# Designing a minibinder against an Actinoplanes immunity protein

A site that mixes oily and charged side chains makes competing demands on a binder. Nonpolar groups are best hidden from water, while charges and hydrogen-bonding groups need a partner if they are buried. That was the problem posed by immunity protein 53 of a polymorphic toxin system from Actinoplanes xinjiangensis, where leucine, phenylalanine and tyrosine lie among arginines and acidic residues. All structures and binding outcomes here came from computation, and none was measured.

The target sequence, possibly one domain of the protein: MRYLIFFETPDGGWRVPRQTLMTRLSTDWPGATLVPAAEMGVTRQRDVGWTYAEDGADIEGWSATDGSGISLEGDDDLTARFAAWYRSLVPDGITVRFSDEMYSFDVEVPAGASPGEVAELLRTS

The starting minibinder, 74 residues long: MLKATQEPLSENVVQVTAEDEDVKITLVYKKNSSVGIFKYEGDDDDIFPVRHKVDGDRIKIIGLLDDVDLKIIN

Predicted structure:
Amino acid sequence: MRYLIFFETPDGGWRVPRQTLMTRLSTDWPGATLVPAAEMGVTRQRDVGWTYAEDGADIEGWSATDGSGISLEGDDDLTARFAAWYRSLVPDGITVRFSDEMYSFDVEVPAGASPGEVAELLRTS
Amino acid sequence: MLKATQEPLSENVVQVTAEDEDVKITLVYKKNSSVGIFKYEGDDDDIFPVRHKVDGDRIKIIGLLDDVDLKIIN
């Protein structure tokens, strides 16, 4: 199951800067490994890609080129931890959504949400 | 302009698909949101959020390197 964490802002609104994302990945997730971004004609939308493994669980993530979100595929607990982490990169006043690829799961991630709170949203929704 | 088919997934969620022999694209969006989920299936398989605008039977996907315009044909 693939998940997306993204936010809605007006055209030309705030975005997560690429360098902020890269710095925070290396600082907050020691052992994360950067992967080459895929090159695609019409959809060159992957910017930063990474993998992370912990205690036999693993996850892969990508950032959107326009800085509006990330996609995650892997362990559910790691997914919730990365979702809470990504929320912490976005200003408190911006609504952040956490959704599956079909929009059948779709919740707001509150500002300051802990990884445990996000894992509860994933489990109960 | 790509010809696409539209299918409701739920009361407020719509799926729009355009496909040729090599590539399938899918937009899943909520009727009251400007952000949808874009899926590309071809030589790679990819998924990411996009902005979109719906105008009658036409949908514009914004933020891609080349804008994608869809025409609903069903």
């Amino acid at each position: 199951m693939r998940y997306l964490i993204f936010f809605e802002t007006p055209d030309g609104g705030w975005r997560v800067p690429r360098q902020t994302l890269m710095t925070r990945l290396s600082t907050d997730w020691p052992g994360a490994t950067l992967v080459p971004a895929a090159e695609m004609g019409v959809t060159r939308q992957r910017d930063v890609g990474w993998t992370y493994a912990e205690d036999g669980a693993d996850i892969e993530g990508w950032s959107a080129t326009d800085g509006s979100g990330i996609s995650l595929e892997g362990d559910d607990d790691l997914t919730a931890r990365f979702a809470a982490w990504y929320r912490s990169l976005v200003p408190d006043g911006i609504t952040v959504r956490f959704s599956d690829e079909m929009y059948s799961f779709d919740v707001e991630v509150p500002a300051g949400a802990s990884p445990g709170e996000v894992a509860e949203l994933l489990r109960t929704s | 302009m790509l010809k696409a088919t539209q299918e409701p997934l739920s009361e407020n969620v719509v799926q729009v698909t355009a496909e040729d022999e090599d590539v399938k694209i899918t937009l899943v969006y909520k009727k009251n949101s400007s952000v949808g989920i874009f899926k590309y299936e071809g030589d790679d398989d990819d998924i990411f959020p996009v902005r979109h605008k719906v105008d009658g039977d036409r949908i514009k996907i914004i933020g891609l390197l080349d804008d994608v315009d869809l025409k609903i044909i069903n």

Each candidate was made from, and compared with, the reference, meaning the best design up to that point. Mutations always refer to the binder.

1. Lys30His + Gly36Val + Leu65Glu weakened predicted binding. Lys30, on the binder's strand 3, had rested against the target's Tyr103 and formed a salt bridge with its Asp106. Histidine, shorter and mostly uncharged, only grazed the tyrosine. Val36 found no lasting partner, and the binder's Val35 lost its backbone hydrogen bond to Tyr103. Glu65 gained a salt bridge to the target's Arg44, apparently too little to compensate.

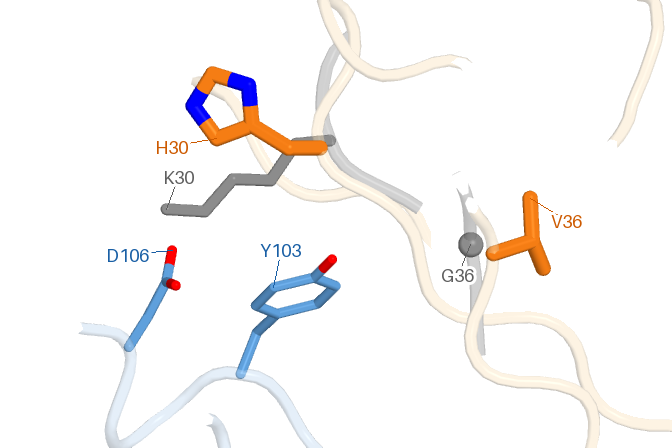
Lys30His and Gly36Val near the target's Tyr103 and Asp106, with old side chains in gray, new ones in orange and target residues in blue. These views use one predicted model apiece and draw its polar contacts as dashes; the text follows the consensus of the predictions, so the two can differ.

2. Lys30Asn + Tyr40Met + Leu64Ile was inferior by the score. Neutral asparagine could not keep the salt bridge and merely brushed the target's Tyr103 and Asp106. Position 40 had no stable contact before or after, while loop residue 64 moved from the target's Gln45 to its Thr65. Losing the lysine was a plausible cause, though it was not tested alone.

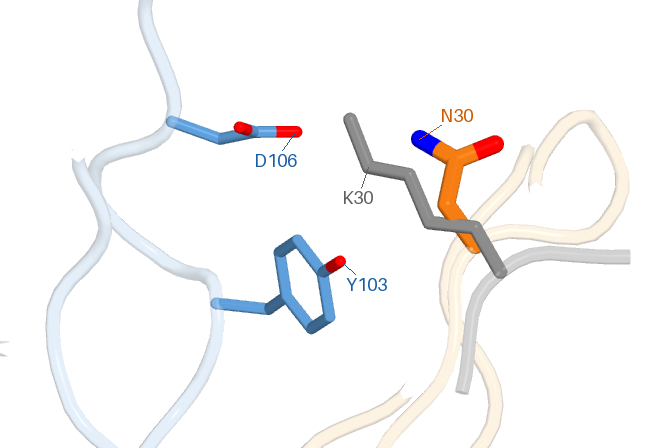
Lys30Asn beside the target's Tyr103 and Asp106.

3. Phe48Val gave stronger predicted binding and became the reference. On strand 5, phenylalanine had leaned on the target's Gln45, whereas valine reached both Gln45 and Ala64. The binder's Phe38 also met that glutamine, and its Asp46 and the backbone of its Ile47 gained hydrogen bonds to the target's Trp62. Valine is compact and well suited to strands, so removing the ring probably let this segment settle closer.

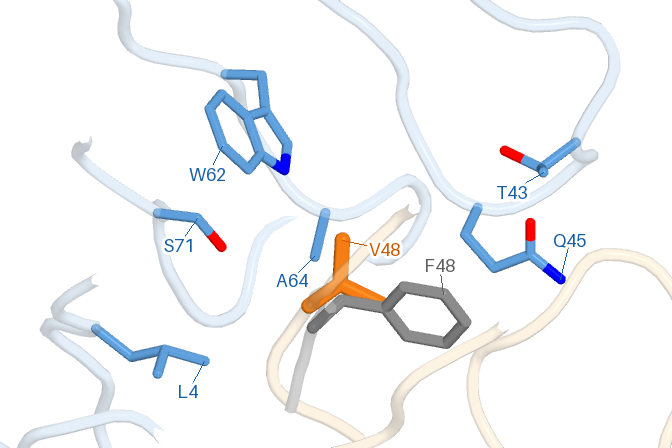
Phe48Val with the target's Leu4, Gln45, Trp62 and Ala64.

4. Lys3Glu + Asp44Ser was superior by the score, and both mutations were carried forward. Position 3, on strand 1, had no persistent contact with either side chain, and loop residue 44 gave up its contact with the target's Val42. The contacts did not explain the gain.

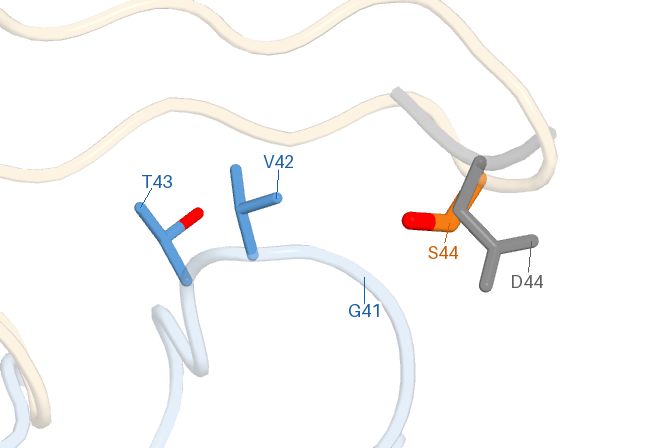
Asp44Ser near the target's Gly41, Val42 and Thr43.

5. With Val35Ile + Asp46Glu + Ile62Ser, predicted binding was stronger, making this the reference. Ile35, on strand 4, kept valine's contacts with the target's Phe6 and Glu8 and the backbone hydrogen bond to its Tyr103. The longer Glu46 traded a salt bridge with the target's Arg46 and a hydrogen bond to its Trp62 for hydrogen bonds to its Thr43 and Gln45 backbone. Position 62 stayed out of the interface. Elsewhere, the binder's Val28 reached the target's Met102, while its Lys53 lost a salt bridge to the target's Asp11. No single mutation could be credited.

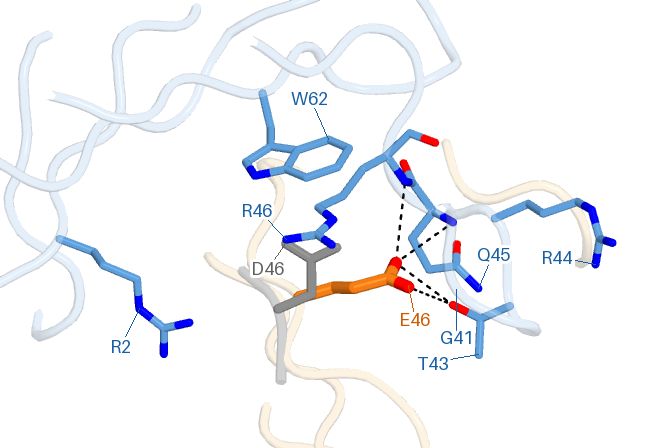
Asp46Glu among the target's Thr43, Gln45, Arg46 and Trp62.

6. Predicted binding was much weaker for Lys30Trp + Lys39Arg + Val48Asn. Tryptophan still lay against the target's Tyr103 but lost the salt bridge to its Asp106. Arg39 preserved lysine's pairing with the target's Glu101. Asn48 held only the target's Gln45, where valine had also touched Arg46 and Ala64. The binder's Val13 and Val28 lost contacts too. A missing charge and a polar amide in a snug position may both have hurt.

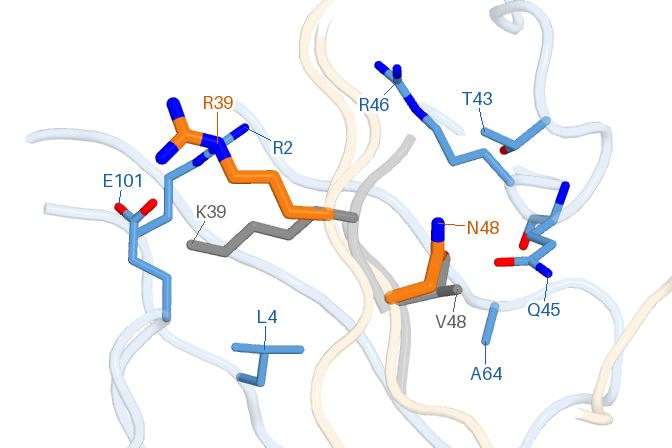
Val48Asn and Lys39Arg with the target's Arg2, Gln45, Arg46, Ala64 and Glu101.

7. Val13Leu + Arg51Leu + Leu65Met scored as inferior to the reference. Leu13 still touched the target's Tyr103, and Met65 its Arg44. Leu51, on strand 5, gave up arginine's salt bridge to the target's Asp11 and hydrogen bond to its Thr9 backbone, but also removed a positive charge from beside its Arg15. The binder's Val28 slipped off the target's Met102, perhaps crowded by the larger residue 13. The cause remained uncertain.

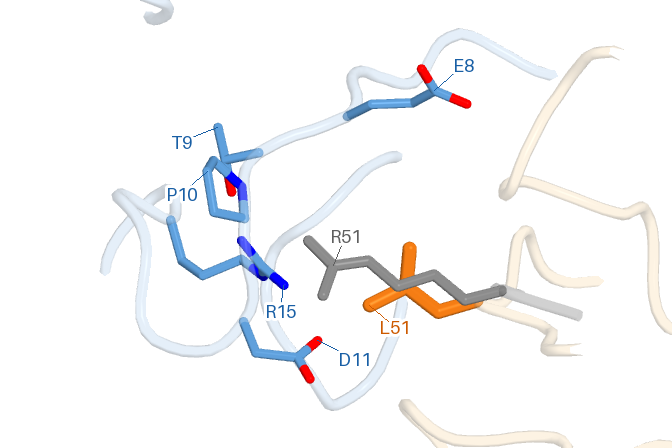
Arg51Leu beside the target's Thr9, Asp11 and Arg15.

8. Tyr40Gln left predicted binding about the same, so it was not kept. The tyrosine on strand 4 had rested on the target's Thr43, and glutamine instead hydrogen-bonded to its Gln45. This polar target loop seemed to accept either arrangement.

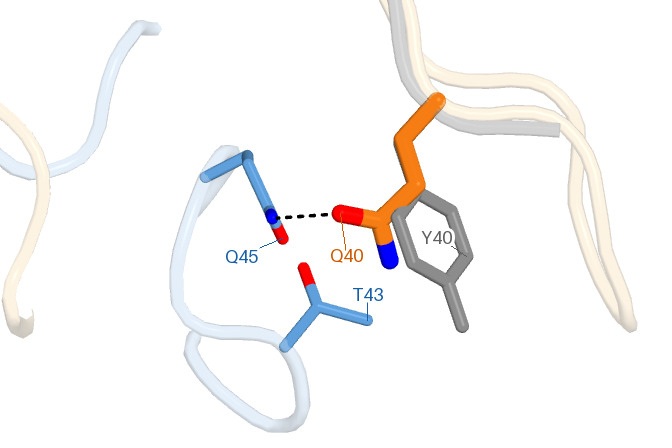
Tyr40Gln with the target's Thr43 and Gln45.

9. Glu46Asp + Arg51Leu + Leu65Phe was level with the reference by the score and was set aside. Asp46 kept the hydrogen bond to the target's Thr43 and swapped the one to its Gln45 backbone for a salt bridge with its Arg46, suggesting that either acid could serve. Phe65 stayed on the target's Arg44. Leu51 again lost arginine's polar contacts, this time settling against the target's Glu8, which cast doubt on it as the culprit in candidate 7.

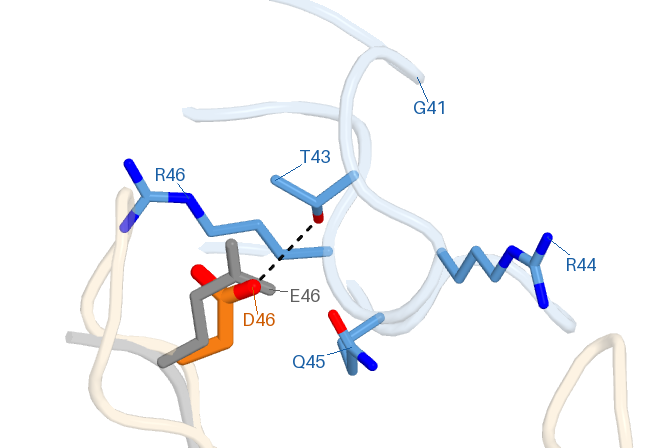
Glu46Asp with the target's Thr43, Gln45 and Arg46.

10. Leu9Ile + Val48Ala + Leu65Ala made little difference to predicted binding, and the reference stood. Ile9 only skimmed the target's Met102, which leucine had pressed against. Ala48 kept the target's Gln45 but no longer reached its Arg46 or Ala64, and Ala65 still met its Arg44. Position 48 therefore seemed to need a small nonpolar residue more than it needed each of valine's contacts.

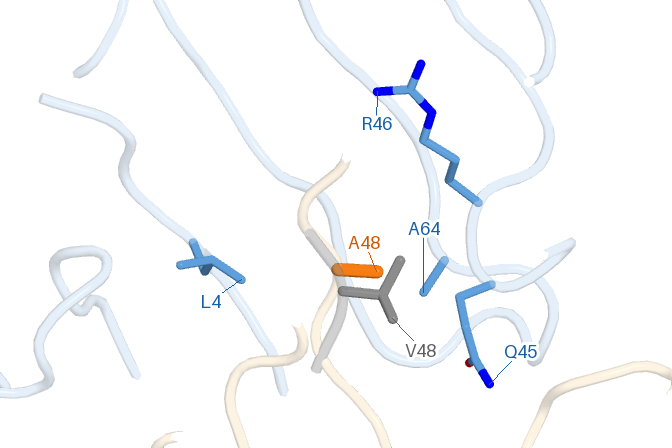
Val48Ala near the target's Gln45, Arg46 and Ala64.

11. Arg51Asn produced no clear change in predicted binding and was not adopted. Asparagine made no lasting contact, so the links to the target's Thr9 and Asp11 disappeared along with the closeness to its Arg15. Attraction and repulsion may have roughly cancelled, or these interactions may simply have been worth little.

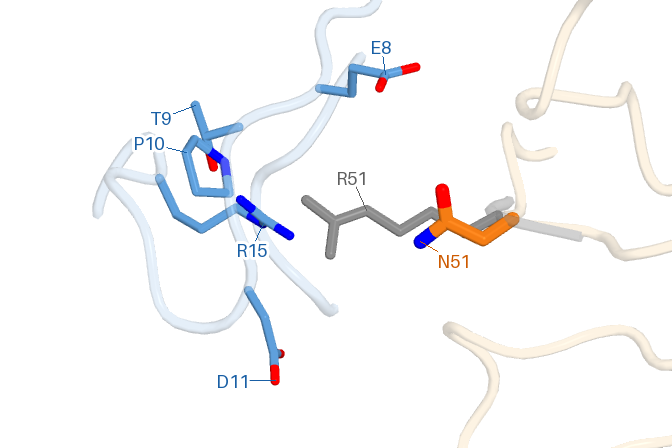
Arg51Asn near the target's Thr9, Asp11 and Arg15.

12. For Lys39Ser, the score was essentially unchanged, as was the reference. Lys39, on strand 4, had paired with the target's Glu101 while lying close to its positively charged Arg2. Serine lost the salt bridge and hardly reached the arginine. Here too, a like charge nearby may have offset the value of an ion pair.

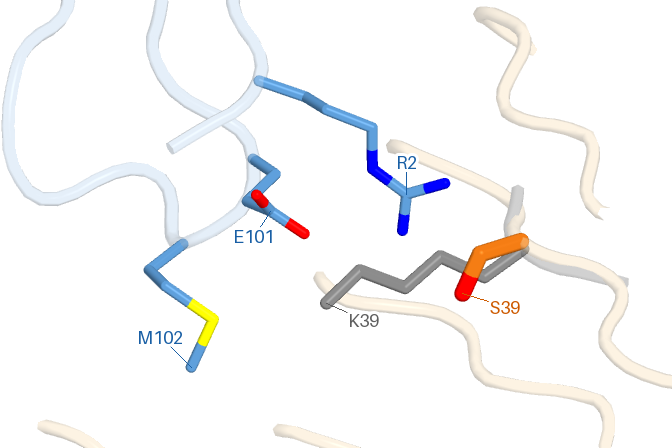
Lys39Ser with the target's Arg2, Glu101 and Met102.

13. Val13Tyr + Val28Phe + Glu46Tyr had weaker predicted binding. Tyr13 gained a hydrogen bond to the target's Asp106, and Phe28 kept valine's contacts with its Met102 and Tyr103. However, the binder's Lys30 lost its hold on both Tyr103 and Asp106, possibly displaced by the new rings. Tyr46 lay along the target's Thr43, Gln45 and Arg46 without glutamate's hydrogen bonds.

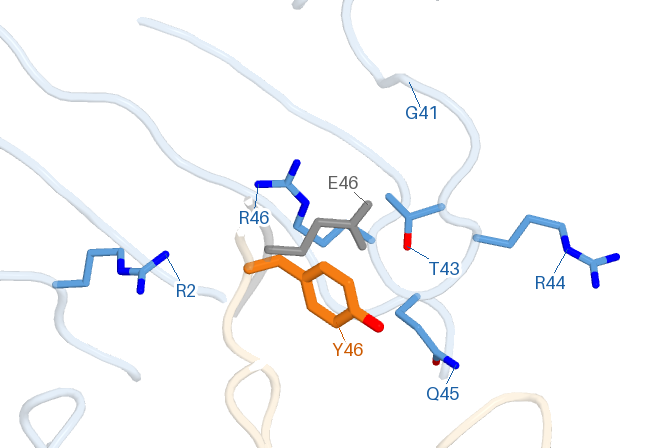
Glu46Tyr against the target's Thr43, Gln45 and Arg46.

14. Ile37Leu + Leu64Tyr was far inferior by the score. On strand 4, isoleucine had touched the target's Leu4, Glu101 and Tyr103, and leucine exchanged Leu4 for Phe6. The binder's Lys39 lost its salt bridge to the target's Glu101, and its Ile47 left the target's Arg2. Tyr64 remained on the target's Gln45. Altered branching at 37 or extra bulk at 64 might have shifted the fit, but the two could not be separated.

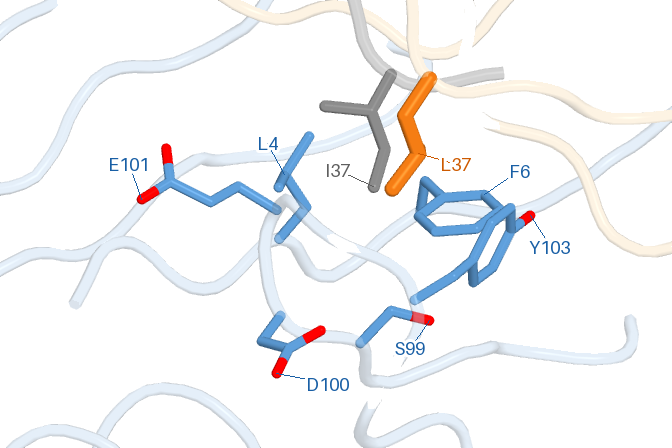
Ile37Leu with the target's Leu4, Phe6, Glu101 and Tyr103.

15. Tyr29Phe + Glu46Ile + Ile47Glu sharply weakened predicted binding. Position 29 remained at the fringe of the target's Tyr103, and Ile46 could not make glutamate's hydrogen bonds. Glu47, on strand 5, gained salt bridges to the target's Arg2 and Arg46 and a hydrogen bond to its Ser71, while the binder's Asp45 lost its own pairing with Arg2. The new carboxylate sat against the target's oily Leu4 and near its acidic Glu101, probably a poor exchange for isoleucine's nonpolar cover.

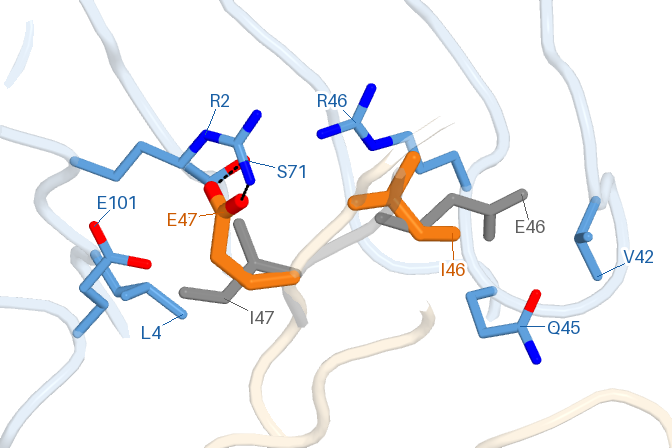
Ile47Glu and Glu46Ile among the target's Arg2, Leu4, Arg46, Ser71 and Glu101.

16. Predicted binding was weaker with Leu9Gly. Leucine on strand 1 had lain against the target's Met102, and glycine left no side chain to do so. Since isoleucine had been tolerated in candidate 10 with only a faint contact, glycine's flexibility may also have mattered by loosening the strand.

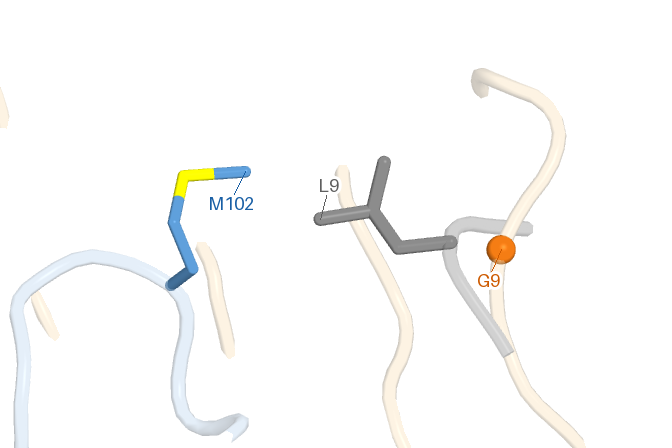
Leu9Gly beside the target's Met102.

17. Ile35Glu + Glu46Lys + Ile47Met proved greatly inferior by the score. Glu35 placed a negative charge against the target's Phe6 and near its Glu8, and the backbone hydrogen bond to its Tyr103 vanished. Lys46 lost glutamate's hydrogen bonds and lay against the target's Arg46. Met47 retained isoleucine's contacts with the target's Arg2, Leu4 and Glu101, making the two new charges the likelier causes.

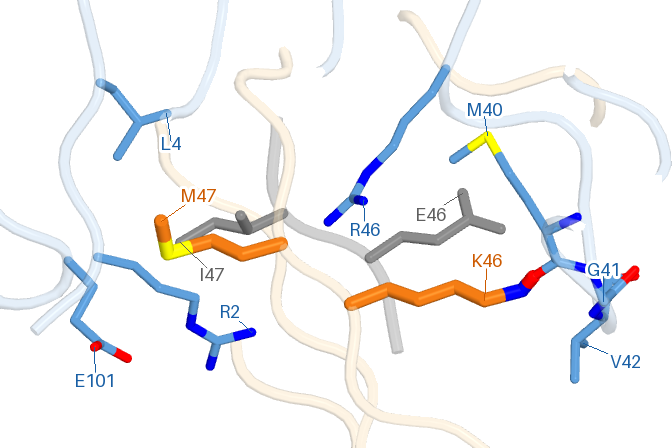
Ile47Met and Glu46Lys with the target's Arg2, Leu4, Arg46 and Glu101.

18. Ile37Ala + Arg51Lys + Leu64Asn gave roughly equal predicted binding and was not retained. Ala37 gave up isoleucine's side-chain contacts but made a backbone hydrogen bond to the target's Tyr103, while the binder's Ile35 lost its own. Lys51 moved from the target's Thr9 and Asp11 to its Asp66, and residue 64 from its Gln45 to its Thr65. The interface appeared to rearrange around the smaller side chain.

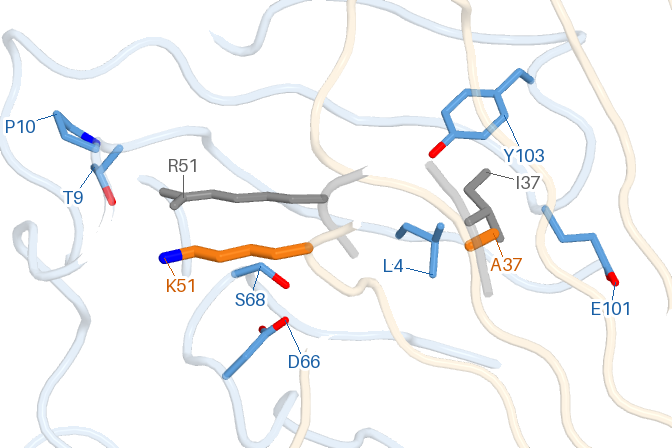
Arg51Lys and Ile37Ala with the target's Leu4, Thr9, Asp66 and Tyr103.

19. Pro49Ile + Leu65Lys resulted in weaker predicted binding. Proline on strand 5 had nestled among the target's Leu4, Phe6 and Ala64, and isoleucine missed Ala64. Lys65 gained a backbone hydrogen bond to the target's Thr43 but brought a positive charge beside its Arg44. The binder's Ser34 and Ile35 lost hydrogen bonds to the target's Glu8 and Tyr103, respectively. Either the loss of proline's shape or the added charge could have been responsible.

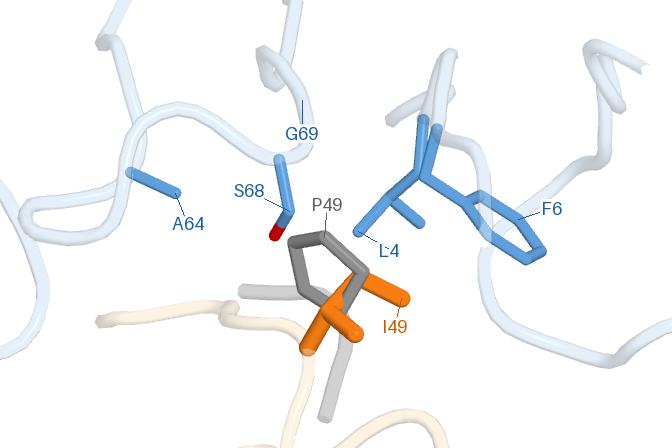
Pro49Ile with the target's Leu4, Phe6 and Ala64.

The best design overall was candidate 5, carrying Lys3Glu + Val35Ile + Asp44Ser + Asp46Glu + Phe48Val + Ile62Ser. Its predicted binding was much stronger than that of the starting design, and its interface was modelled with confidence.

Its sequence: MLEATQEPLSENVVQVTAEDEDVKITLVYKKNSSIGIFKYEGDSDEIVPVRHKVDGDRIKISGLLDDVDLKIIN

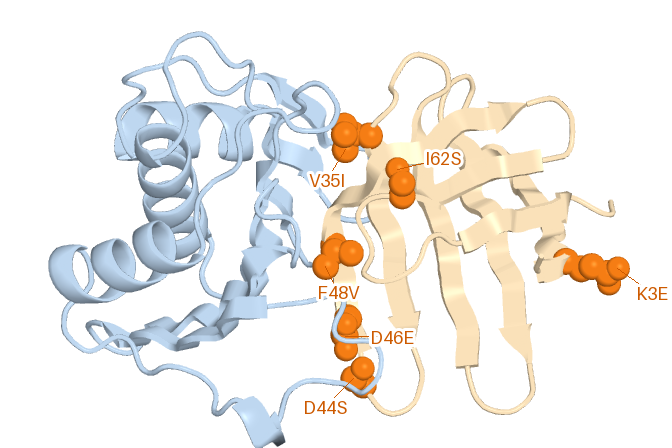
The final complex, with the target in pale blue, the binder in pale orange and side chains that differ from the start as orange spheres.

For this target, the predictions favored nonpolar cover over its Leu4, Phe6, Met102 and Tyr103, supplied by the binder's Leu9, Val13, Val28, Ile35, Ile37, Ile47 and Pro49. They favored a small nonpolar residue at binder position 48, where valine was the only improvement traced to a single mutation. The preferred charges were an acid at binder position 46, facing the target's Thr43, Gln45 and Arg46, and lysine at 30, facing its Asp106, although neither was tested in isolation. The salt bridges from binder positions 39 and 51 were individually dispensable, and position 40 accepted tyrosine or glutamine.

The predictions argued against glycine at binder position 9. Less certainly, because these mutations came in groups, they disfavored acids at 35 and 47, lysine at 46, asparagine at 48, replacing Pro49 and enlarging the valines near the target's Tyr103. Position 37 remained ambiguous, with alanine tolerated in one combination and leucine part of a large loss in another. Overall, they favored close nonpolar fit and well-placed charges over simply adding salt bridges.